# Side-chain swaps in a minibinder against a putative Fis-like DNA-binding protein

A glutamate stood out at the binding site of this putative Fis-like DNA-binding protein: an acidic side chain beside a largely hydrophobic helical surface, within reach of two helices of a 78-residue minibinder. All structures and effects described here were predicted by computation, and none was tested in an experiment.

Target sequence: MTTETLVSGTTPVSDNANLKQHLTTPTQEGQTLRDSVEKALHNYFAHLEGQPVTDVYNMVLCEVEAPLLETVMNHVKGNQTKASELLGLNRGTLRKKLKQYDLL

Starting binder: SRPFSAEDYFLAGFRFWHLLRRSGASAEKQRRYYREYQRLMRSGNDEAARRVAEFIERNPDDAEAVARFIDEVLRELQ

Predicted starting complex, target first:
């Protein structure tokens, strides 16, 4: 009896047990946070096709600041004084950023 | 389909930010749309994230359409 290889290549595992593994599947080798940001930026710039762009600093920063602030605020259970100390930000700066990301 | 990597997440975010800044929407509306986008992308559902990223790529100049699509996907996740 001849056993044929099923569809190969990109077919993902789709069973329930394997969905849990999907959430924990290792990333590509050598892909650090730094690498991910750099590669995404290279791709972003490569596909602008001449479009003008400004405010890239904040574009990148928002993708990091939102999860940073949410995580710290959860850690300190909403205590803004403790959060400002942990983050090294003054209270006014912290409050402005929290409002920006809907964390007040 | 392939896993939705950290690089894919960052790129989608950059493209959505770019879309919002070009949209002419008020600062308050841009913050609201970005908030909803973040809720979706932090849900942990890679297929939802991929759908949104692909929709942004297909609709690079229509922030309102993308915002409506994000709301629709969020409702499906609930």
């Amino acid at each position: 009896m001849t056993t044929e290889t099923l569809v190969s290549g990109t077919t993902p595992v789709s069973d329930n047990a394997n969905l849990k593994q999907h959430l924990t599947t290792p990333t590509q080798e050598g892909q650090t946070l730094r690498d991910s940001v750099e590669k995404a930026l290279h791709n972003y710039f490569a596909h602008l096709e001449g479009q003008p762009v400004t405010d890239v600093y904040n574009m990148v920063l928002c993708e990091v600041e939102a999860p940073l602030l949410e995580t710290v605020m959860n850690h300190v259970k909403g205590n803004q004084t403790k959060a400002s100390e942990l983050l090294g930000l003054n209270r006014g700066t912290l409050r402005k950023k929290l409002k920006q990301y809907d964390l007040l | 389909s392939r896993p939705f990597s950290a690089e894919d997440y960052f790129l989608a975010g950059f493209r959505f930010w770019h879309l919002l800044r070009r949209s002419g929407a008020s600062a308050e509306k841009q913050r609201r749309y970005y908030r909803e986008y973040q809720r979706l992308m932090r849900s942990g559902n890679d297929e939802a994230a991929r759908r949104v990223a692909e929709f942004i790529e297909r609709n690079p100049d229509d922030a309102e359409a993308v915002a409506r699509f994000i709301d629709e996907v969020l409702r499906e996740l609930q």

That glutamate was target E63. A script chose the swaps, and each candidate was compared with the reference, the best design up to that point. All swaps were in the binder.

## 1. H18S

H18S, in helix 1, left the ranking about where it was. The histidine had rested against target Y44 and hydrogen-bonded to both Y44 and Q51. Serine kept only the bond to Y44, suggesting that the ring's other contacts were dispensable.

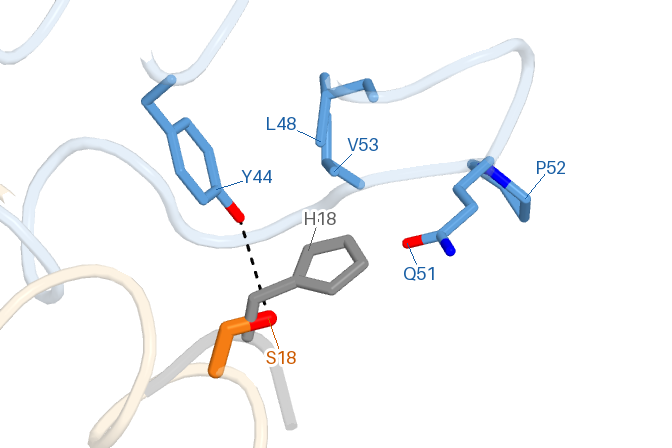
H18S, with the old side chain in gray, the new one in orange, and target residues including Y44 and Q51 in blue. The close-ups each come from a single predicted structure, whose polar contacts are dashed; the text goes by what most predictions agree on, which may be fewer bonds.

## 2. E7T

The helix 1 swap E7T ranked level with the reference. Glutamate had lain against target S36, K39 and A40 without forming a salt bridge to the lysine. Threonine retained K39 and A40 and hydrogen-bonded to target Q31, so the negative charge appeared unnecessary.

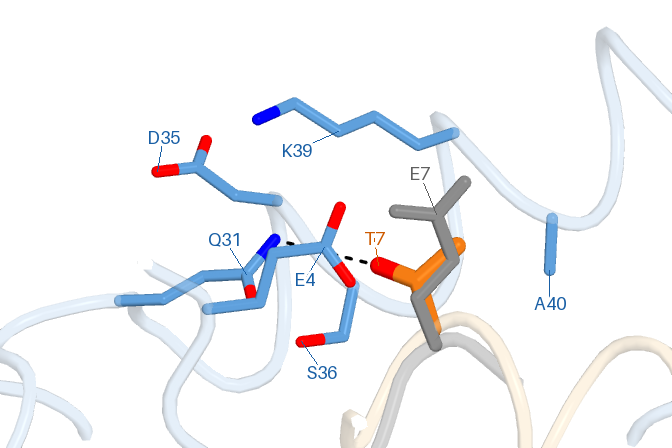
E7T beside target Q31, S36, K39 and A40.

## 3. Y9F

With Y9F in helix 1, the candidate was predicted to bind more weakly. Either ring only grazed target E63, and the contacts did not explain the cost of removing the hydroxyl.

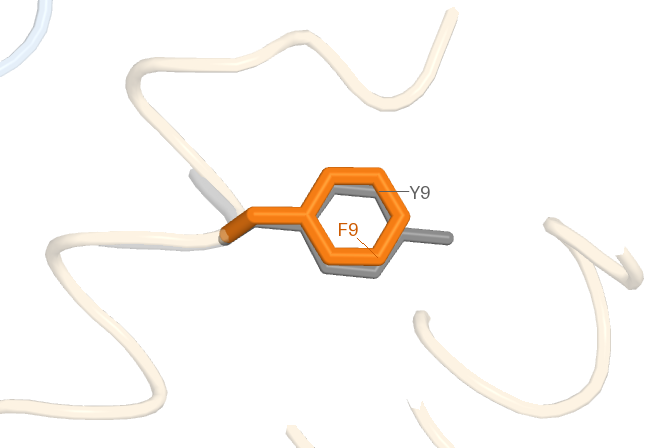
Y9F, with no target residue near enough to be drawn.

## 4. R21K

R21K, in helix 1, made no appreciable difference in silico. Arginine had formed a salt bridge with target D55, which the shorter lysine hardly reached. That ion pair seemed to contribute little.

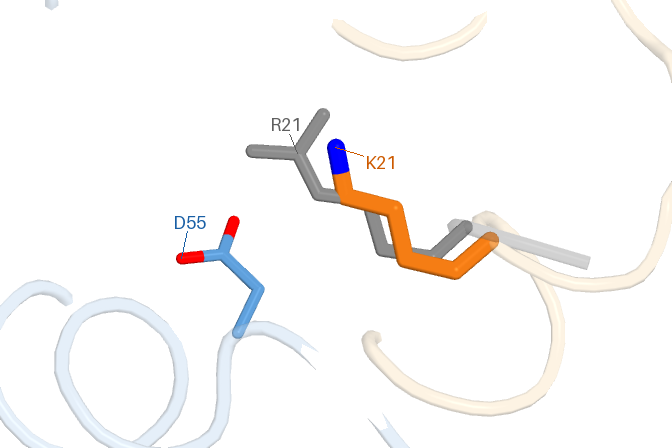
R21K and target D55.

## 5. F14Y

F14Y ranked far worse. This helix 1 phenylalanine had nestled among target A40, L41, Y44, M59, V60 and E63, whereas the variant could not be placed reliably. The mostly nonpolar pocket probably lacked room or a hydrogen-bond partner for an added hydroxyl.

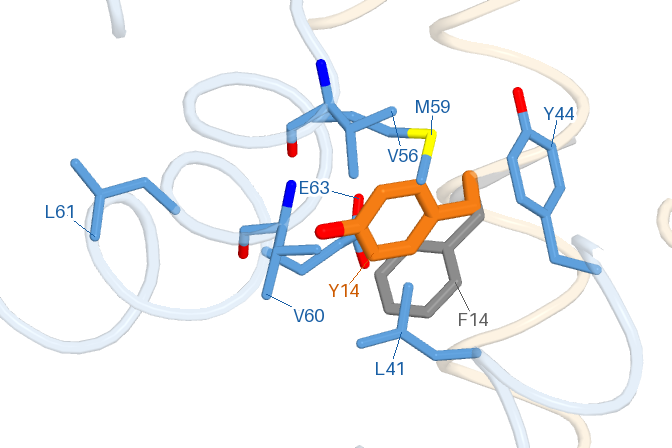
F14Y laid onto the earlier design's pose, among target L41, Y44, M59, V60 and E63.

## 6. E7N

The E7N candidate was predicted to bind much more weakly. Glutamate's contacts with target S36, K39 and A40 gave way to an uncertain binding mode. Lost charge was an unlikely cause, since neutral threonine had been tolerated.

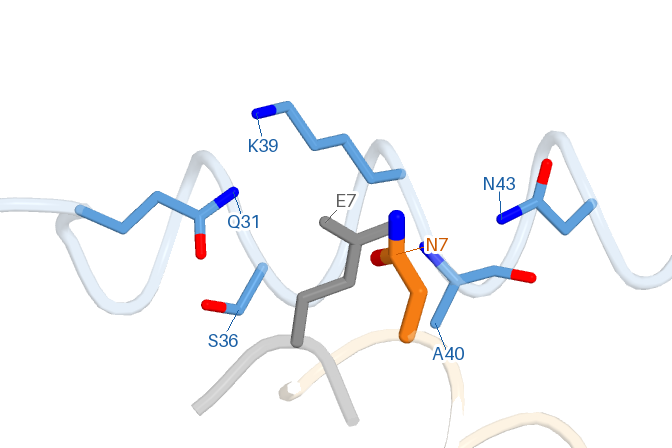
E7N near target S36, K39, A40 and N43.

## 7. E7D

E7D underperformed severely in silico. Although aspartate preserved the charge that had sat beside target S36, K39 and A40, no dependable complex emerged. Aspartate and asparagine both hold a planar polar group near the backbone, which may have disturbed the helix or its fit to the target.

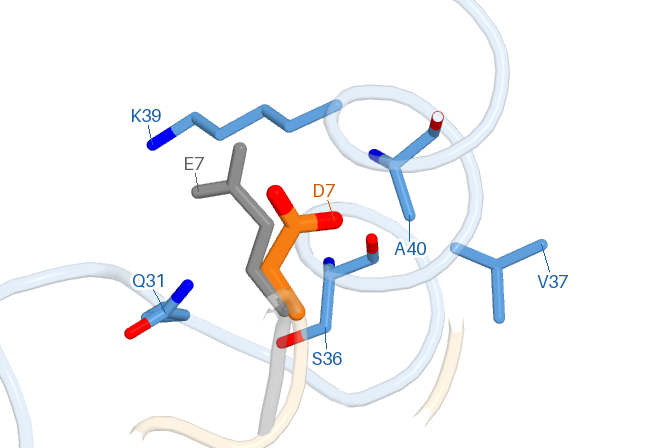
E7D superimposed on the earlier design's pose, with target S36, V37, K39 and A40.

## 8. G13N

Swapping in asparagine with G13N made the design rank much worse. The helix 1 glycine had only skirted target E63, and the variant's position on the target was unresolved. A side chain here plausibly crowded the interface or the binder's own fold.

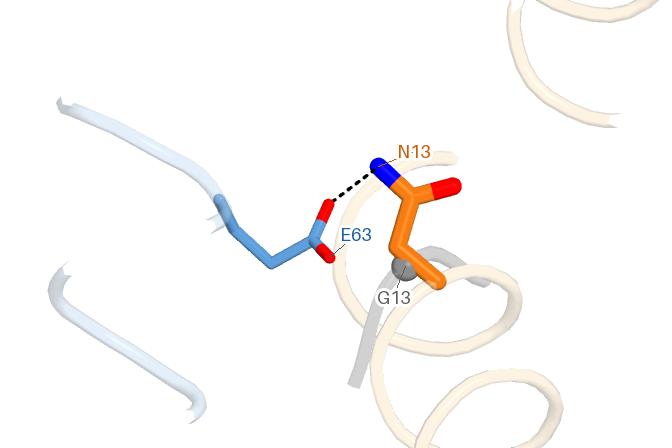
G13N next to target E63.

## 9. S5F

S5F, in the loop before helix 1, underperformed in silico. Serine had brushed target Q31; phenylalanine leaned on target Q28 instead, while binder E7 lost contact with target A40. The bulky ring may have nudged the start of the helix out of place.

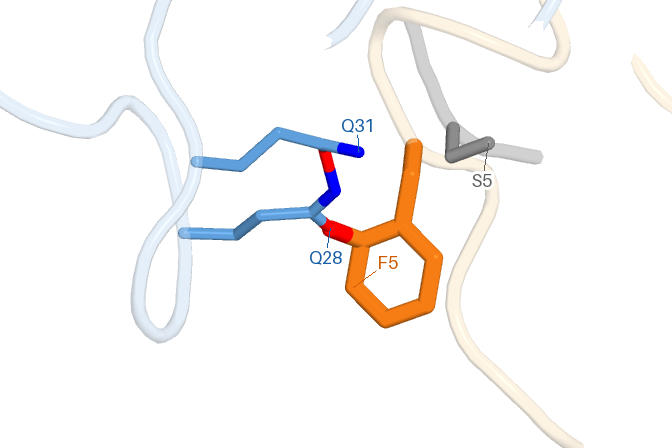
S5F with target Q28 and Q31.

## 10. F10R

Predicted binding was far weaker with F10R. The helix 1 phenylalanine had covered target L33, S36, V37, E63 and V64, but the arginine variant had no trustworthy placement. This largely hydrophobic patch probably could not compensate for stripping water from a charged group.

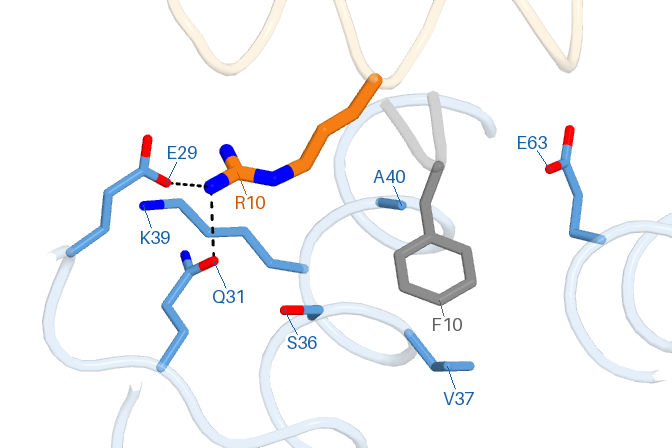
F10R amid target S36, V37, A40 and E63.

## 11. E7A

E7A performed on a par with the reference in silico. Alanine still touched target S36 and K39, though no longer A40. Because a methyl group sufficed, shortness alone could not account for the aspartate and asparagine results.

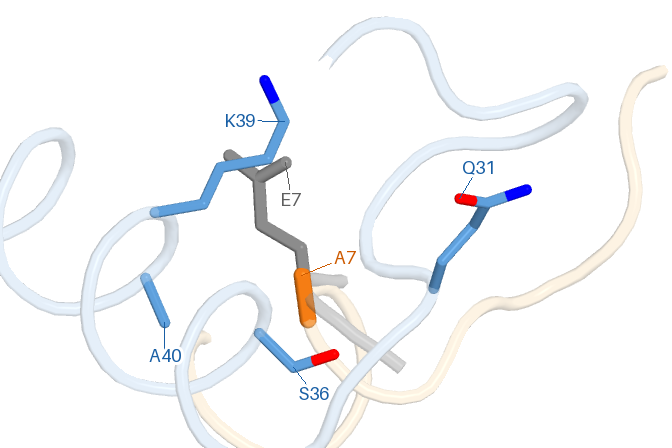
E7A alongside target Q31, S36, K39 and A40.

## 12. R15Q

The candidate carrying R15Q in helix 1 ranked worse. Arginine had hydrogen-bonded to target N43, while glutamine found no lasting partner. Binder H18 also lost its bond to target Q51, but H18S had shed that bond harmlessly, leaving the arginine's reach to N43 as the likelier explanation.

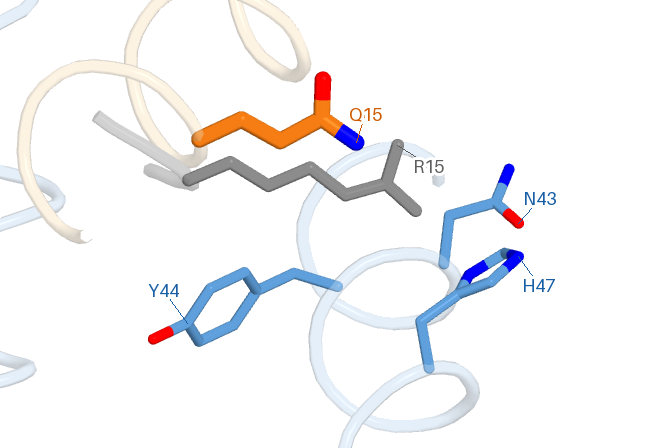
R15Q near target N43, Y44 and H47.

## 13. W17Y

W17Y, in helix 1, was predicted to bind more tightly and replaced the starting design as the reference. Tryptophan had lain across target N58, M59 and C62. Tyrosine preserved those contacts and also touched and hydrogen-bonded to target D55. A ring tipped with a hydroxyl apparently suited this nonpolar surface with an acidic edge.

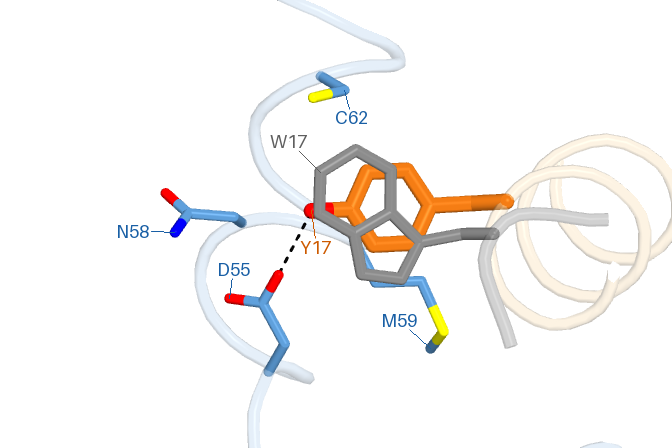
W17Y with target D55, N58, M59 and C62.

## 14. L11R

Added to the W17Y reference, L11R ranked far worse. In that reference, the helix 1 leucine had fitted against target A40, N43 and Y44; with arginine, the complex could not be modelled with confidence. A long, charged side chain likely disrupted close packing there.

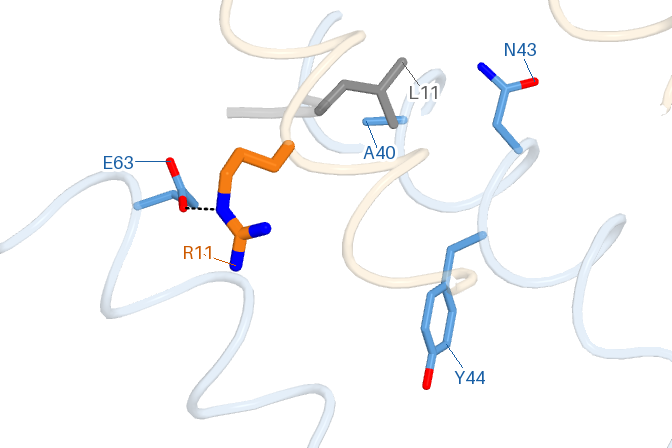
L11R among target A40, N43, Y44 and E63.

## 15. Y9F

Y9F, now combined with W17Y, again underperformed in silico. Contact with target E63 was marginal before and after the swap. The repeat suggested that the hydroxyl mattered, although these contacts did not show why.

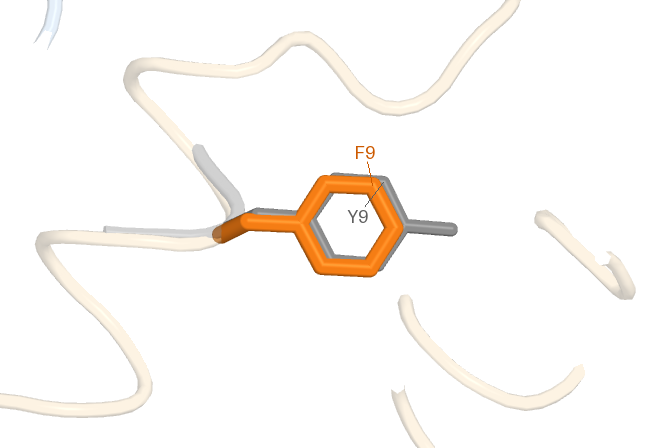
Y9F, without any target residue in drawing range.

## 16. R35N

R35N, in helix 2, outperformed the reference in silico and was carried forward with W17Y. Arginine had simply rested on target D102. Asparagine touched target Y101 and D102 and hydrogen-bonded to D102 and the Q100 backbone.

Nearby, binder R31 gained a salt bridge to target D102 and hydrogen bonds to the backbone of target K99 and Q100, while binder Y17 slipped off target C62. The compact amide may have let the target's C-terminal end settle closer to helix 2.

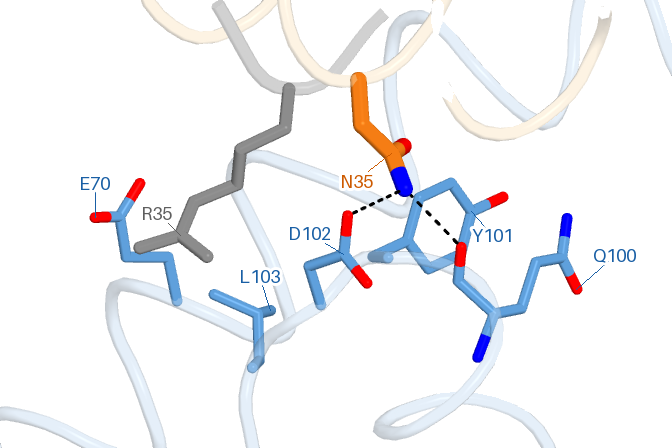
R35N beside target Q100, Y101, D102 and L103.

## 17. E7T

On the W17Y/R35N reference, E7T left predicted binding essentially unchanged. Threonine met target S36, K39 and A40 just as glutamate had, and the swap was not kept.

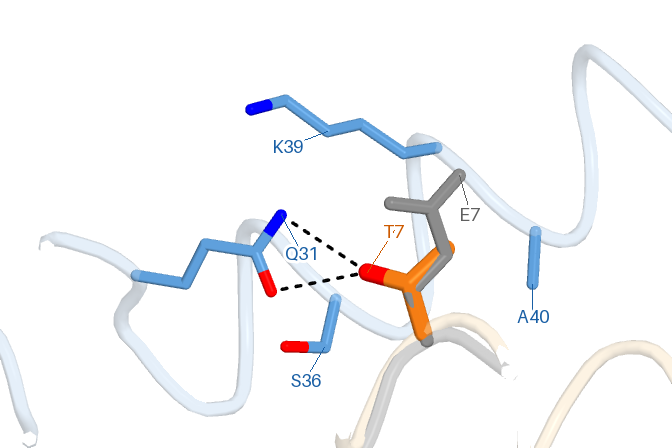
E7T with target Q31, S36, K39 and A40.

## 18. F10L

F10L ranked about the same as the reference and was not adopted. Leucine held on to target S36, V37 and E63 but fell short of L33 and V64, and binder Y34 lost hydrogen bonds to the backbone of target C62 and E63. Taken with F10R, this implied that hydrophobicity mattered more here than aromaticity.

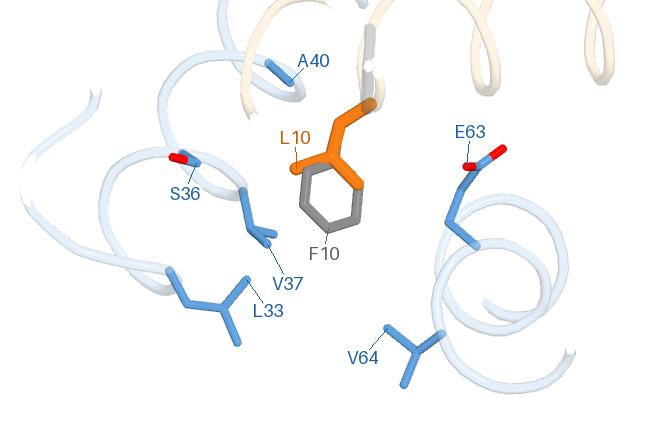
F10L among target L33, S36, V37, E63 and V64.

## 19. Y37K

The helix 2 swap Y37K ranked better and joined W17Y/R35N in the reference. Tyrosine had scarcely reached target E63, whereas lysine formed a salt bridge with it. Binder Y9 also settled against E63, hydrogen-bonding to its side chain and backbone.

In exchange, binder F10 lost contact with target S36, binder R42 with target P67, and binder Y34 its bond to the target E63 backbone. Giving the glutamate a countercharge and another donor probably outweighed those losses.

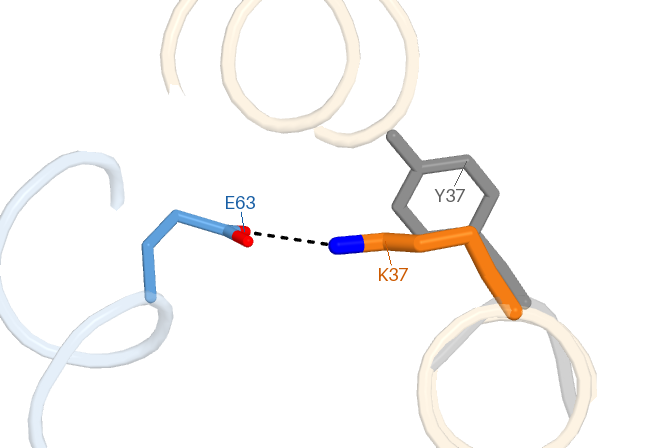
Y37K and target E63.

## The final design

The best design overall carried W17Y/R35N/Y37K. It ranked far better than the start, and its interface was predicted with confidence.

Final binder: SRPFSAEDYFLAGFRFYHLLRRSGASAEKQRRYYNEKQRLMRSGNDEAARRVAEFIERNPDDAEAVARFIDEVLRELQ

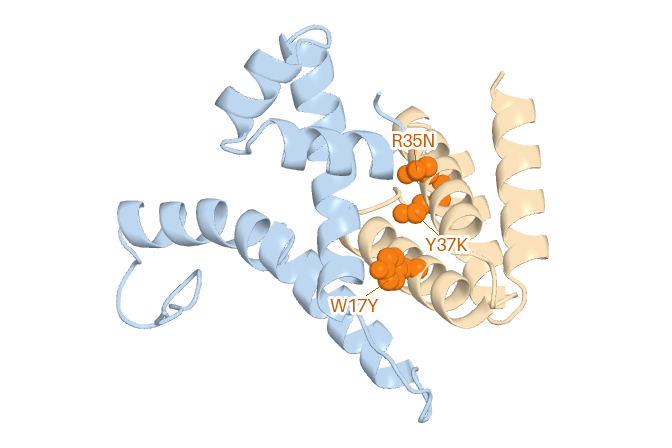
The final complex, with the target in pale blue, the binder in pale orange and the W17Y/R35N/Y37K side chains as orange spheres.

## What the target wanted from a binder

The predictions favored a hydrophobic face on binder helix 1: phenylalanine at 14 in the pocket around target L41, Y44, M59 and V60, phenylalanine or leucine at 10, and leucine at 11, with glycine retained at 13.

Around that core, they favored well-placed polar groups. Binder K37 supplied a countercharge for target E63, with binder Y9, Y34 and Q38 providing hydrogen bonds, although the last two were never varied. Tyrosine at binder position 17 reached target D55, asparagine at 35 engaged target Q100 and D102, and arginine at 15 reached target N43. The binder was more forgiving at 18 and 21, which accepted serine and lysine respectively, and at 7, which accepted threonine or alanine.

The swaps to avoid most, by these predictions, were arginine at binder positions 10 or 11, tyrosine at 14, asparagine at 13, and aspartate or asparagine at 7. Phenylalanine at 5 or 9 and glutamine at 15 carried smaller but clear predicted costs.